# Fitting a helical minibinder to Protein C10

How does a small helical protein grip a surface made largely of methionines, aliphatic side chains and aromatic rings? Such groups offer few hydrogen bonds to steer a partner, so recognition usually depends on matching shapes and excluding water. This site on Protein C10, from Ditrysia, poses that problem, with a few arginines and glutamines among its nonpolar residues.

Target sequence: MASLQSVTVDQVRLILTEIIEALESPDYAPKLDEAKEAAGNEMLKMMQIVFPMVVQIEMETIKRHGFINSREGIVQFTQLVREMERADTEVARLHSQVRAHYLPPVSISSTVDTSL

Starting binder: NEKEEAIEALIGQLKLFMIAFGIPEEEQEKLIEQLKSNKNEDIRKIKIAVARILKHAYGESARRALRRLLKQ

Here is the predicted structure of the unmutated complex.
């Protein structure tokens, strides 16, 4: 069981920020960019190639904050984030930034391409 | 067998993906059940079905985000 009762909104904001910083680090960001190129904006390839790289970073980060180091732990964390983003706009903004790392530049508005 | 393991791995990734995009749990189970009913199909057909589910999940998430931006 995740430590939901001991996890605060501020802690979730911190965890998401740490995930983003790791994904955008000079040592990792080029690897993600290369994976996105290999996926070629195909949703299935994004899920198979890029998404596991993001999940690995997420799992490593949440482990340091007391979550289970397993697929179950990342599921519990992600569900917690989804619940919190309904009530906290900063959590929603941060989670959108994480998802942007494995979303192809597909938009209903066609103007949502900020991956410069 | 390797095929069944590959399908289960794909379903696991798909479920986590749908959770991240806020797909309602009832809809997740429905989509996964549809996918499981095809597990005896060629793996290429299973991948096409997953791609359609991913497109749906992306579309719902993007429309919801756009609606929030427009309403502020």
């Amino acid at each position: 069981m995740a430590s939901l009762q001991s996890v605060t909104v501020d802690q979730v904001r911190l965890i998401l920020t740490e995930i983003i910083e790791a994904l955008e680090s000079p040592d990792y960001a080029p690897k993600l960019d290369e994976a996105k190129e290999a996926a070629g904006n195909e949703m299935l390839k994004m899920m198979q190639i890029v998404f596991p790289m993001v999940v690995q970073i997420e799992m490593e980060t949440i482990k340091r904050h007391g979550f289970i180091n397993s697929r179950e732990g990342i599921v519990q964390f992600t569900q917690l984030v989804r619940e919190m983003e309904r009530a906290d706009t900063e959590v929603a903004r941060l989670h959108s930034q994480v998802r942007a790392h494995y979303l192809p530049p597909v938009s209903i508005s066609s103007t949502v391409d900020t991956s410069l | 067998n390797e095929k069944e393991e590959a399908i289960e791995a794909l379903i696991g990734q798909l479920k986590l993906f749908m959770i991240a995009f806020g797909i309602p749990e009832e809809e997740q189970e429905k989509l996964i059940e549809q996918l499981k009913s095809n597990k005896n199909e060629d793996i290429r057909k299973i991948k096409i079905a997953v791609a359609r589910i991913l497109k749906h999940a992306y579309g719902e998430s993007a429309r919801r985000a756009l609606r929030r931006l427009l309403k502020q």

All structures and binding outcomes here are computed predictions, not measurements.

At the start, the binder's first helix lies against target residues including Met47, Phe51, Val75 and Tyr102, while its third helix covers Met43, Leu44, Met47 and Leu103. Each step alters the parent, meaning the best design so far, and is compared with it.

## Step 1: L10V/Y58S

Binder Leu10, in the first helix, rests on target Met47, and binder Tyr58, in the third, lies against Met43 and Leu103. Shrinking both is predicted to impair binding. The variant cannot be placed reliably on the target, so its contacts are unknown. Lost nonpolar surface is a plausible cause, though neither change is tested alone.

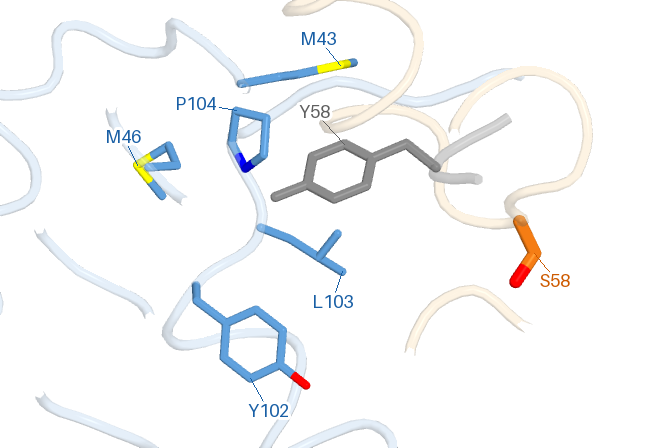
Y58S, with the variant overlaid on the parent's pose, showing the old side chain in gray, the new in orange, and target residues including Met43 and Leu103 in blue. In every panel, a dashed line is a polar contact in that particular model; the description keeps to bonds found in a majority of the models.

## Step 2: F21I

Binder Phe21, at the end of the first helix, touches target Arg99, Tyr102 and Leu103. Isoleucine here is predicted to be beneficial, and F21I is carried forward. Ile21 keeps only Leu103, but binder Phe17 gains target Met47 and Leu103, and the backbone of binder Gly22 hydrogen-bonds to Arg82. The smaller side chain may let its neighbors settle closer.

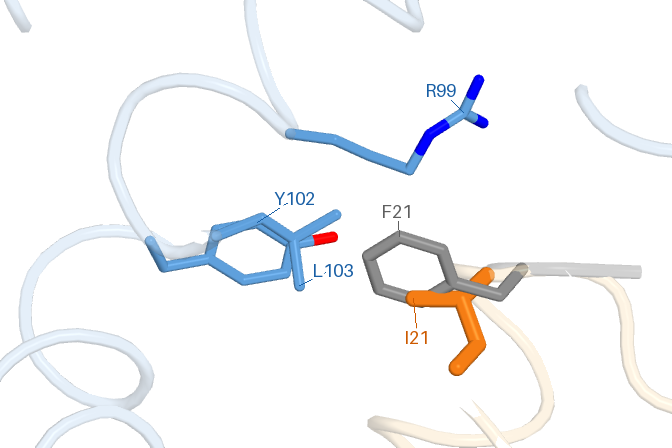
F21I beside target Arg99, Tyr102 and Leu103.

## Step 3: L10M

In the new parent, binder Leu10 leans on target Gln48. With methionine in its place, the design scores below the parent. Met10 only grazes target Met47 and Gln48, and the Gly22 hydrogen bond disappears, although binder Val50 gains Met47. A flexible, unbranched chain probably fills this spot less well than leucine.

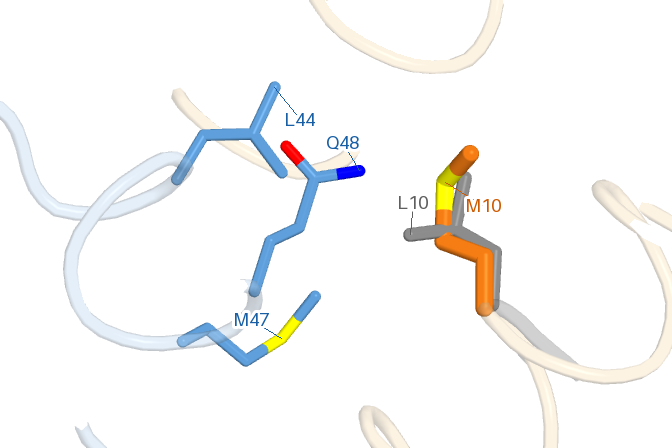
L10M with target Leu44, Met47 and Gln48.

## Step 4: Q13Y/K47M

Binder Gln13 brushes target Met47, Gln48, Phe51, Pro52 and Arg71, while binder Lys47 lies on Leu44. Together the changes are predicted to be deleterious. Tyr13 sits against target Phe51, Pro52 and Val55, and the new methionine keeps Leu44. Among other rearrangements, however, binder Leu10 and Leu14 lose their packing, so the local gain may come at the expense of the rest of the helix.

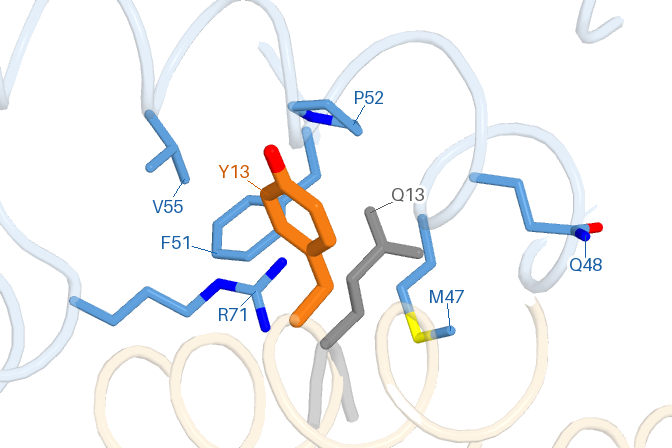
Q13Y among target residues including Phe51, Pro52 and Val55.

## Step 5: E33K/K36R

Binder Glu33 and Lys36 belong to the second helix and make no lasting contact with the target. Reversing one charge and conserving the other is predicted to be neutral, and the parent is retained. The new residues also stay clear of the target, which probably explains the indifference.

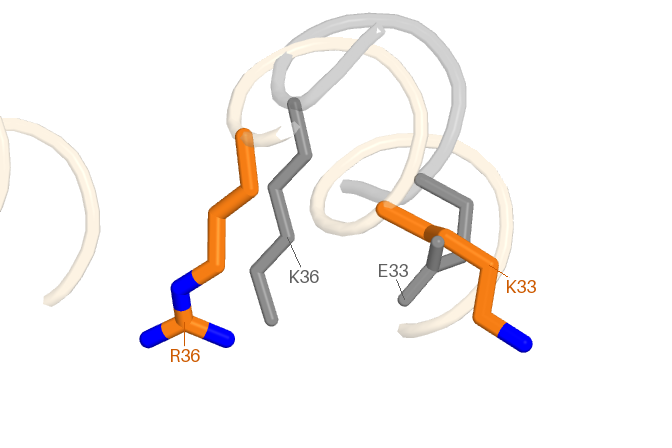
E33K/K36R, with no target residue near enough to draw.

## Step 6: L16Q/A51Q

Binder Leu16 nestles among target Phe51, Val55, Ile74 and Val75, whereas binder Ala51 just reaches Leu44. Glutamine at both positions scores far below the parent. No dependable bound arrangement emerges. An amide would be costly to bury in the nonpolar pocket around position 16, but the added bulk at binder position 51 may also contribute.

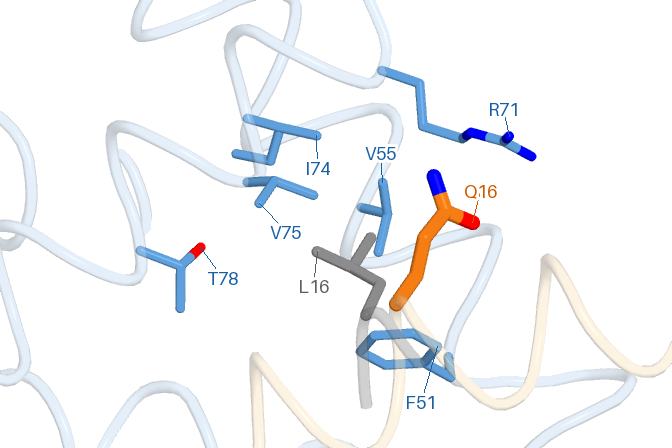
L16Q with target residues including Phe51, Val55, Ile74 and Val75.

## Step 7: L10A/F17Y

Binder Leu10 contacts target Gln48, and binder Phe17 is surrounded by Met43, Met47, Phe51, Tyr102 and Leu103. This pair of changes is predicted to be very harmful. The binder shifts: Ala10 has no stable contact, Tyr17 loses target Met43 and Leu103, and binder Leu54 leaves Leu44 and Met47. The added hydroxyl may be unwelcome in such oily surroundings, although its effect cannot be separated from the shortening at position 10.

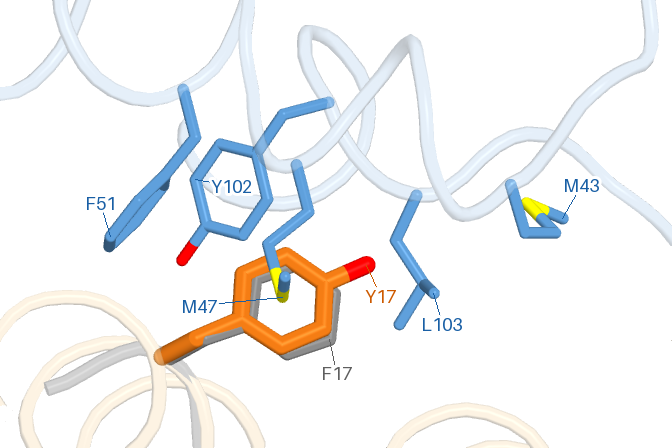
F17Y amid target Met43, Met47, Phe51, Tyr102 and Leu103.

## Step 8: L16S

Serine replaces binder Leu16 in the pocket formed by target Phe51, Val55, Ile74 and Val75. The change is predicted to impair binding severely. Ser16 makes only glancing contact with Phe51, and new contacts from binder Gln13 to target Met47 and Gln48 do not compensate. This single change marks Leu16 as an anchor, most likely because it fills a hydrophobic hollow that a small polar group leaves empty.

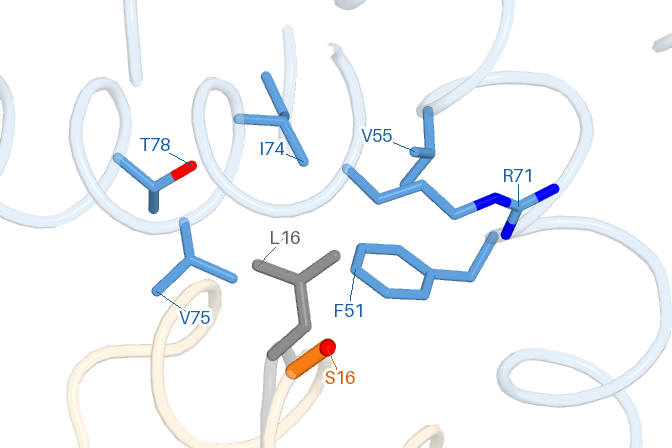
L16S facing target residues including Phe51, Val55, Ile74 and Val75.

## Step 9: L14V

Binder Leu14 lies against target Met47. Valine, one carbon smaller, is predicted to be deleterious. It still reaches Met47, but binder Leu54 loses target Leu44. Valine's shorter reach and lower helix propensity may both play a part, showing that a contact can survive without being equally useful.

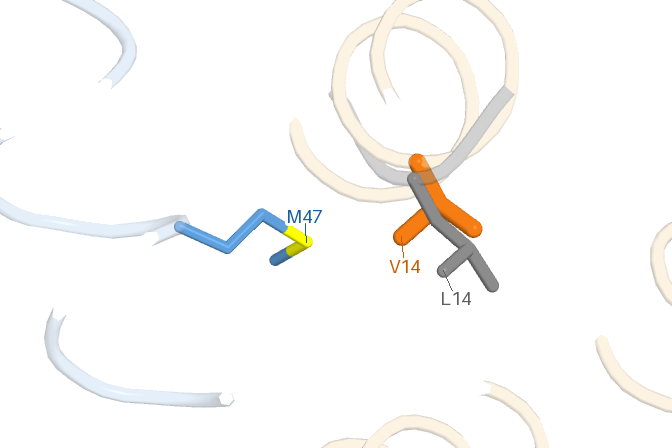
L14V next to target Met47.

## Step 10: I19L

Binder Ile19 spans target Val75, Thr78 and Gln79. Its isomer leucine is predicted to be harmless but brings no advantage, so isoleucine stays. Leu19 keeps those partners and adds both packing and a backbone hydrogen bond with target Arg82. This partly polar patch appears to accept either shape.

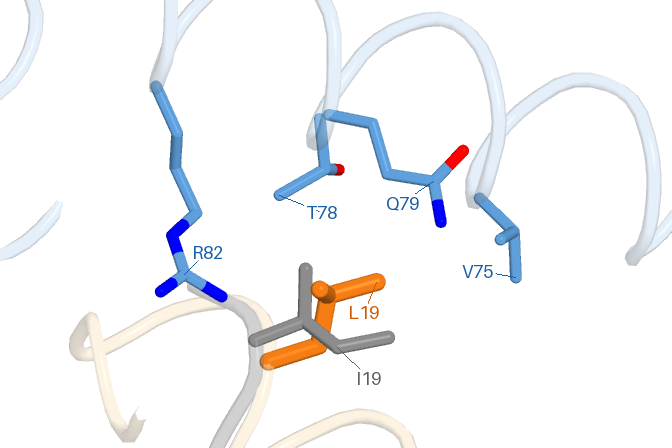
I19L alongside target Val75, Thr78, Gln79 and Arg82.

## Step 11: Q13H/L14S

Binder Gln13 skims the target around Phe51 and Pro52, and its neighbor Leu14 rests on target Met47. The double variant scores below the parent. The binder moves, with His13 settling on Phe51 and Pro52 while Ser14 and Leu10 lose their packing. As in step 4, a ring at position 13 gains contacts while nearby positions give theirs up, though here the serine alone could be responsible.

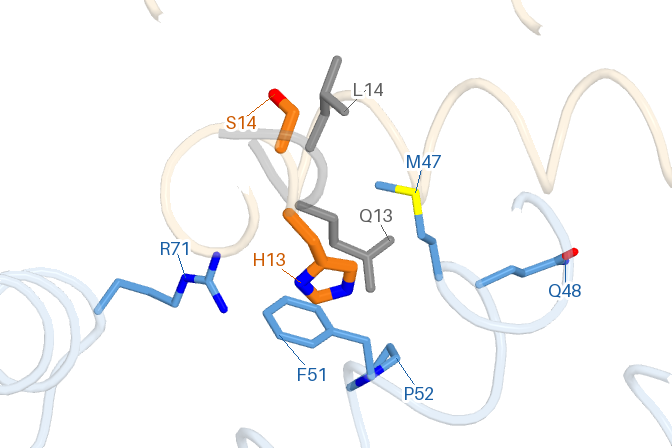
Q13H/L14S with target Met47, Gln48, Phe51, Pro52 and Arg71.

## Step 12: L14A/L66M

Binder Leu14 touches target Met47, and binder Leu66, in the third helix, touches Val112. The combination is predicted to be harmful. Ala14 scarcely reaches Met47, and Met66 finds no persistent partner. The result agrees with the other truncations of Leu14, but the lost Val112 contact may share the blame.

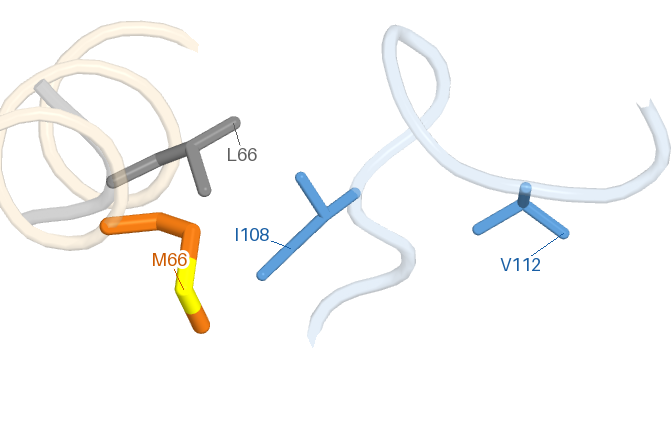
L66M near target Ile108 and Val112.

## Step 13: I23T/A62I

Binder Ile23 sits in a loop without a regular target partner, while binder Ala62, in the third helix, contacts Ile108. These changes are predicted to improve binding greatly, and both enter the parent.

Ile62 now meets target Val112, and Thr23 remains unengaged. Along the binder's first helix, Leu16 gains target Thr78, Phe17 gains Met46, and the backbone hydrogen bond to Arg82 passes from Gly22 to Ala20, while Leu10 and Leu14 lose their packing. The larger side chain at position 62 may reseat the binder, but an effect of threonine on the loop cannot be excluded.

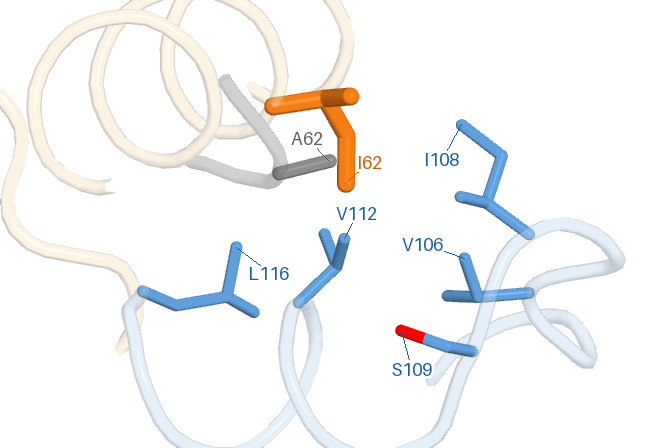
A62I with target residues including Ile108, Val112 and Leu116.

## Step 14: A65I

Binder Ala65, a helical turn further on, fits against target Ser115 and Leu116. Enlarging it to isoleucine is predicted to impair binding. Ile65 holds no consistent contact, binder Ile62 loses target Val112, and hydrogen bonds from binder Ala20 to Arg82 and binder Arg68 to Ser115 disappear. There seems to be too little room here for a branched side chain.

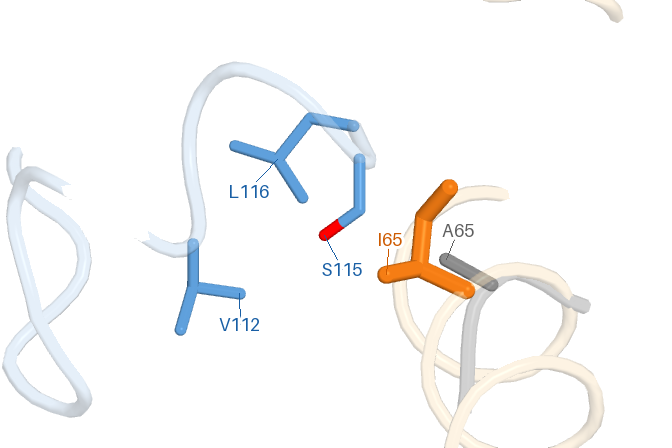
A65I opposite target Val112, Ser115 and Leu116.

## Step 15: Y58F

Binder Tyr58 lies on target Met43, Leu103 and Pro104. Removing its hydroxyl is predicted to be neutral, and the parent keeps tyrosine. Phe58 holds the same partners and adds target Ser107, suggesting that the ring does the useful work.

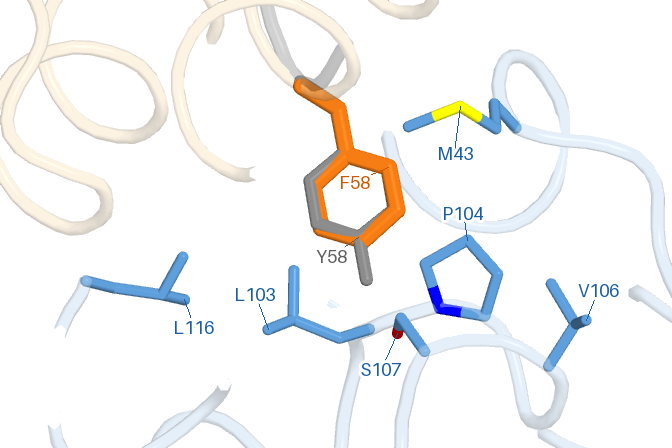
Y58F beside target residues including Met43, Leu103, Pro104 and Ser107.

## Step 16: L16F/K47F

Binder Leu16 now contacts target Phe51, Val55, Ile74, Val75 and Thr78, and binder Lys47 still rests on Leu44. With phenylalanine at both positions, the design scores far below the parent. Its placement is too uncertain for contacts to explain the result. The ring may overfill the leucine pocket, though the change at binder position 47 could also matter.

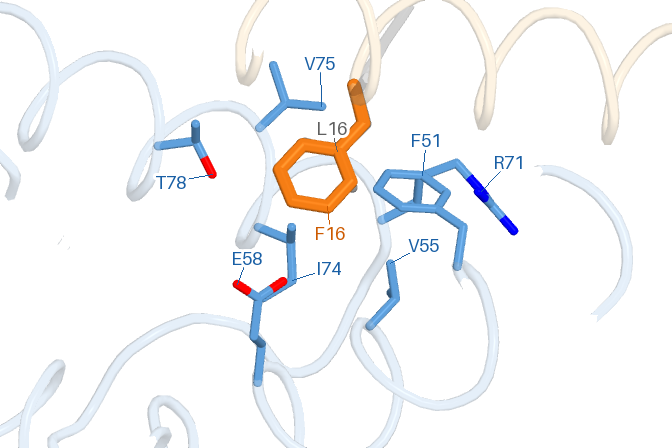
L16F among target residues including Phe51, Val55, Ile74 and Thr78.

## What the target wants from a binder

The best design comes from step 13, carries F21I/I23T/A62I, and is predicted to bind far better than the starting binder.

Final sequence: NEKEEAIEALIGQLKLFMIAIGTPEEEQEKLIEQLKSNKNEDIRKIKIAVARILKHAYGESIRRALRRLLKQ

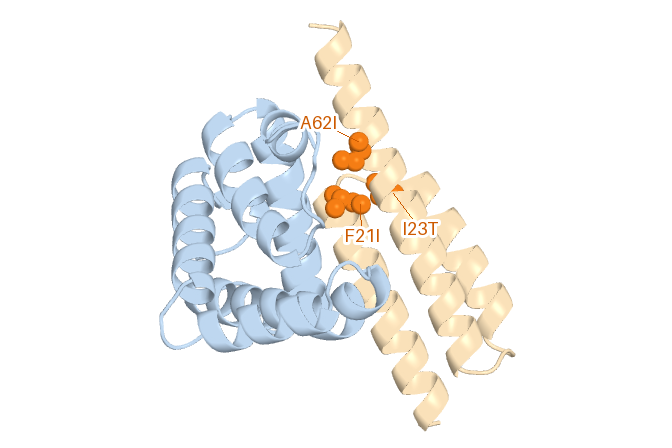
The final complex, with the target in pale blue, the binder in pale orange, and the F21I/I23T/A62I side chains as orange spheres.

The predictions favor a first helix with two hydrophobic anchors: leucine at position 16, in the target's Phe51, Val55, Ile74 and Val75 pocket, and phenylalanine at 17, between the target's methionines and Tyr102. The evidence is firmer for Leu16, since Phe17 is never changed alone. Binder position 19 accepts isoleucine or leucine, position 21 prefers isoleucine to phenylalanine, and the Ala20 backbone hydrogen-bonds to target Arg82 and Arg99. Leucine is favored at binder positions 10 and 14, although those comparisons precede the loss of their packing in step 13.

In the modelled third helix, binder Lys47, Val50 and Leu54 cover target Met43, Leu44 and Met47, and either tyrosine or phenylalanine serves at 58. The favored design has isoleucine at 62 against target Val112, introduced together with threonine at 23, and keeps a small alanine at 65. Binder Arg68 and Leu69 complete the interface around target Ser115.

The predictions argue against a small polar residue at binder position 16, shortening at 14 and branched bulk at 65. Less directly, the paired changes caution against rings at 13 and 16 and a hydroxyl at 17. Added local contacts are no guarantee of better predicted binding, so each change is best judged by how both helices sit afterward.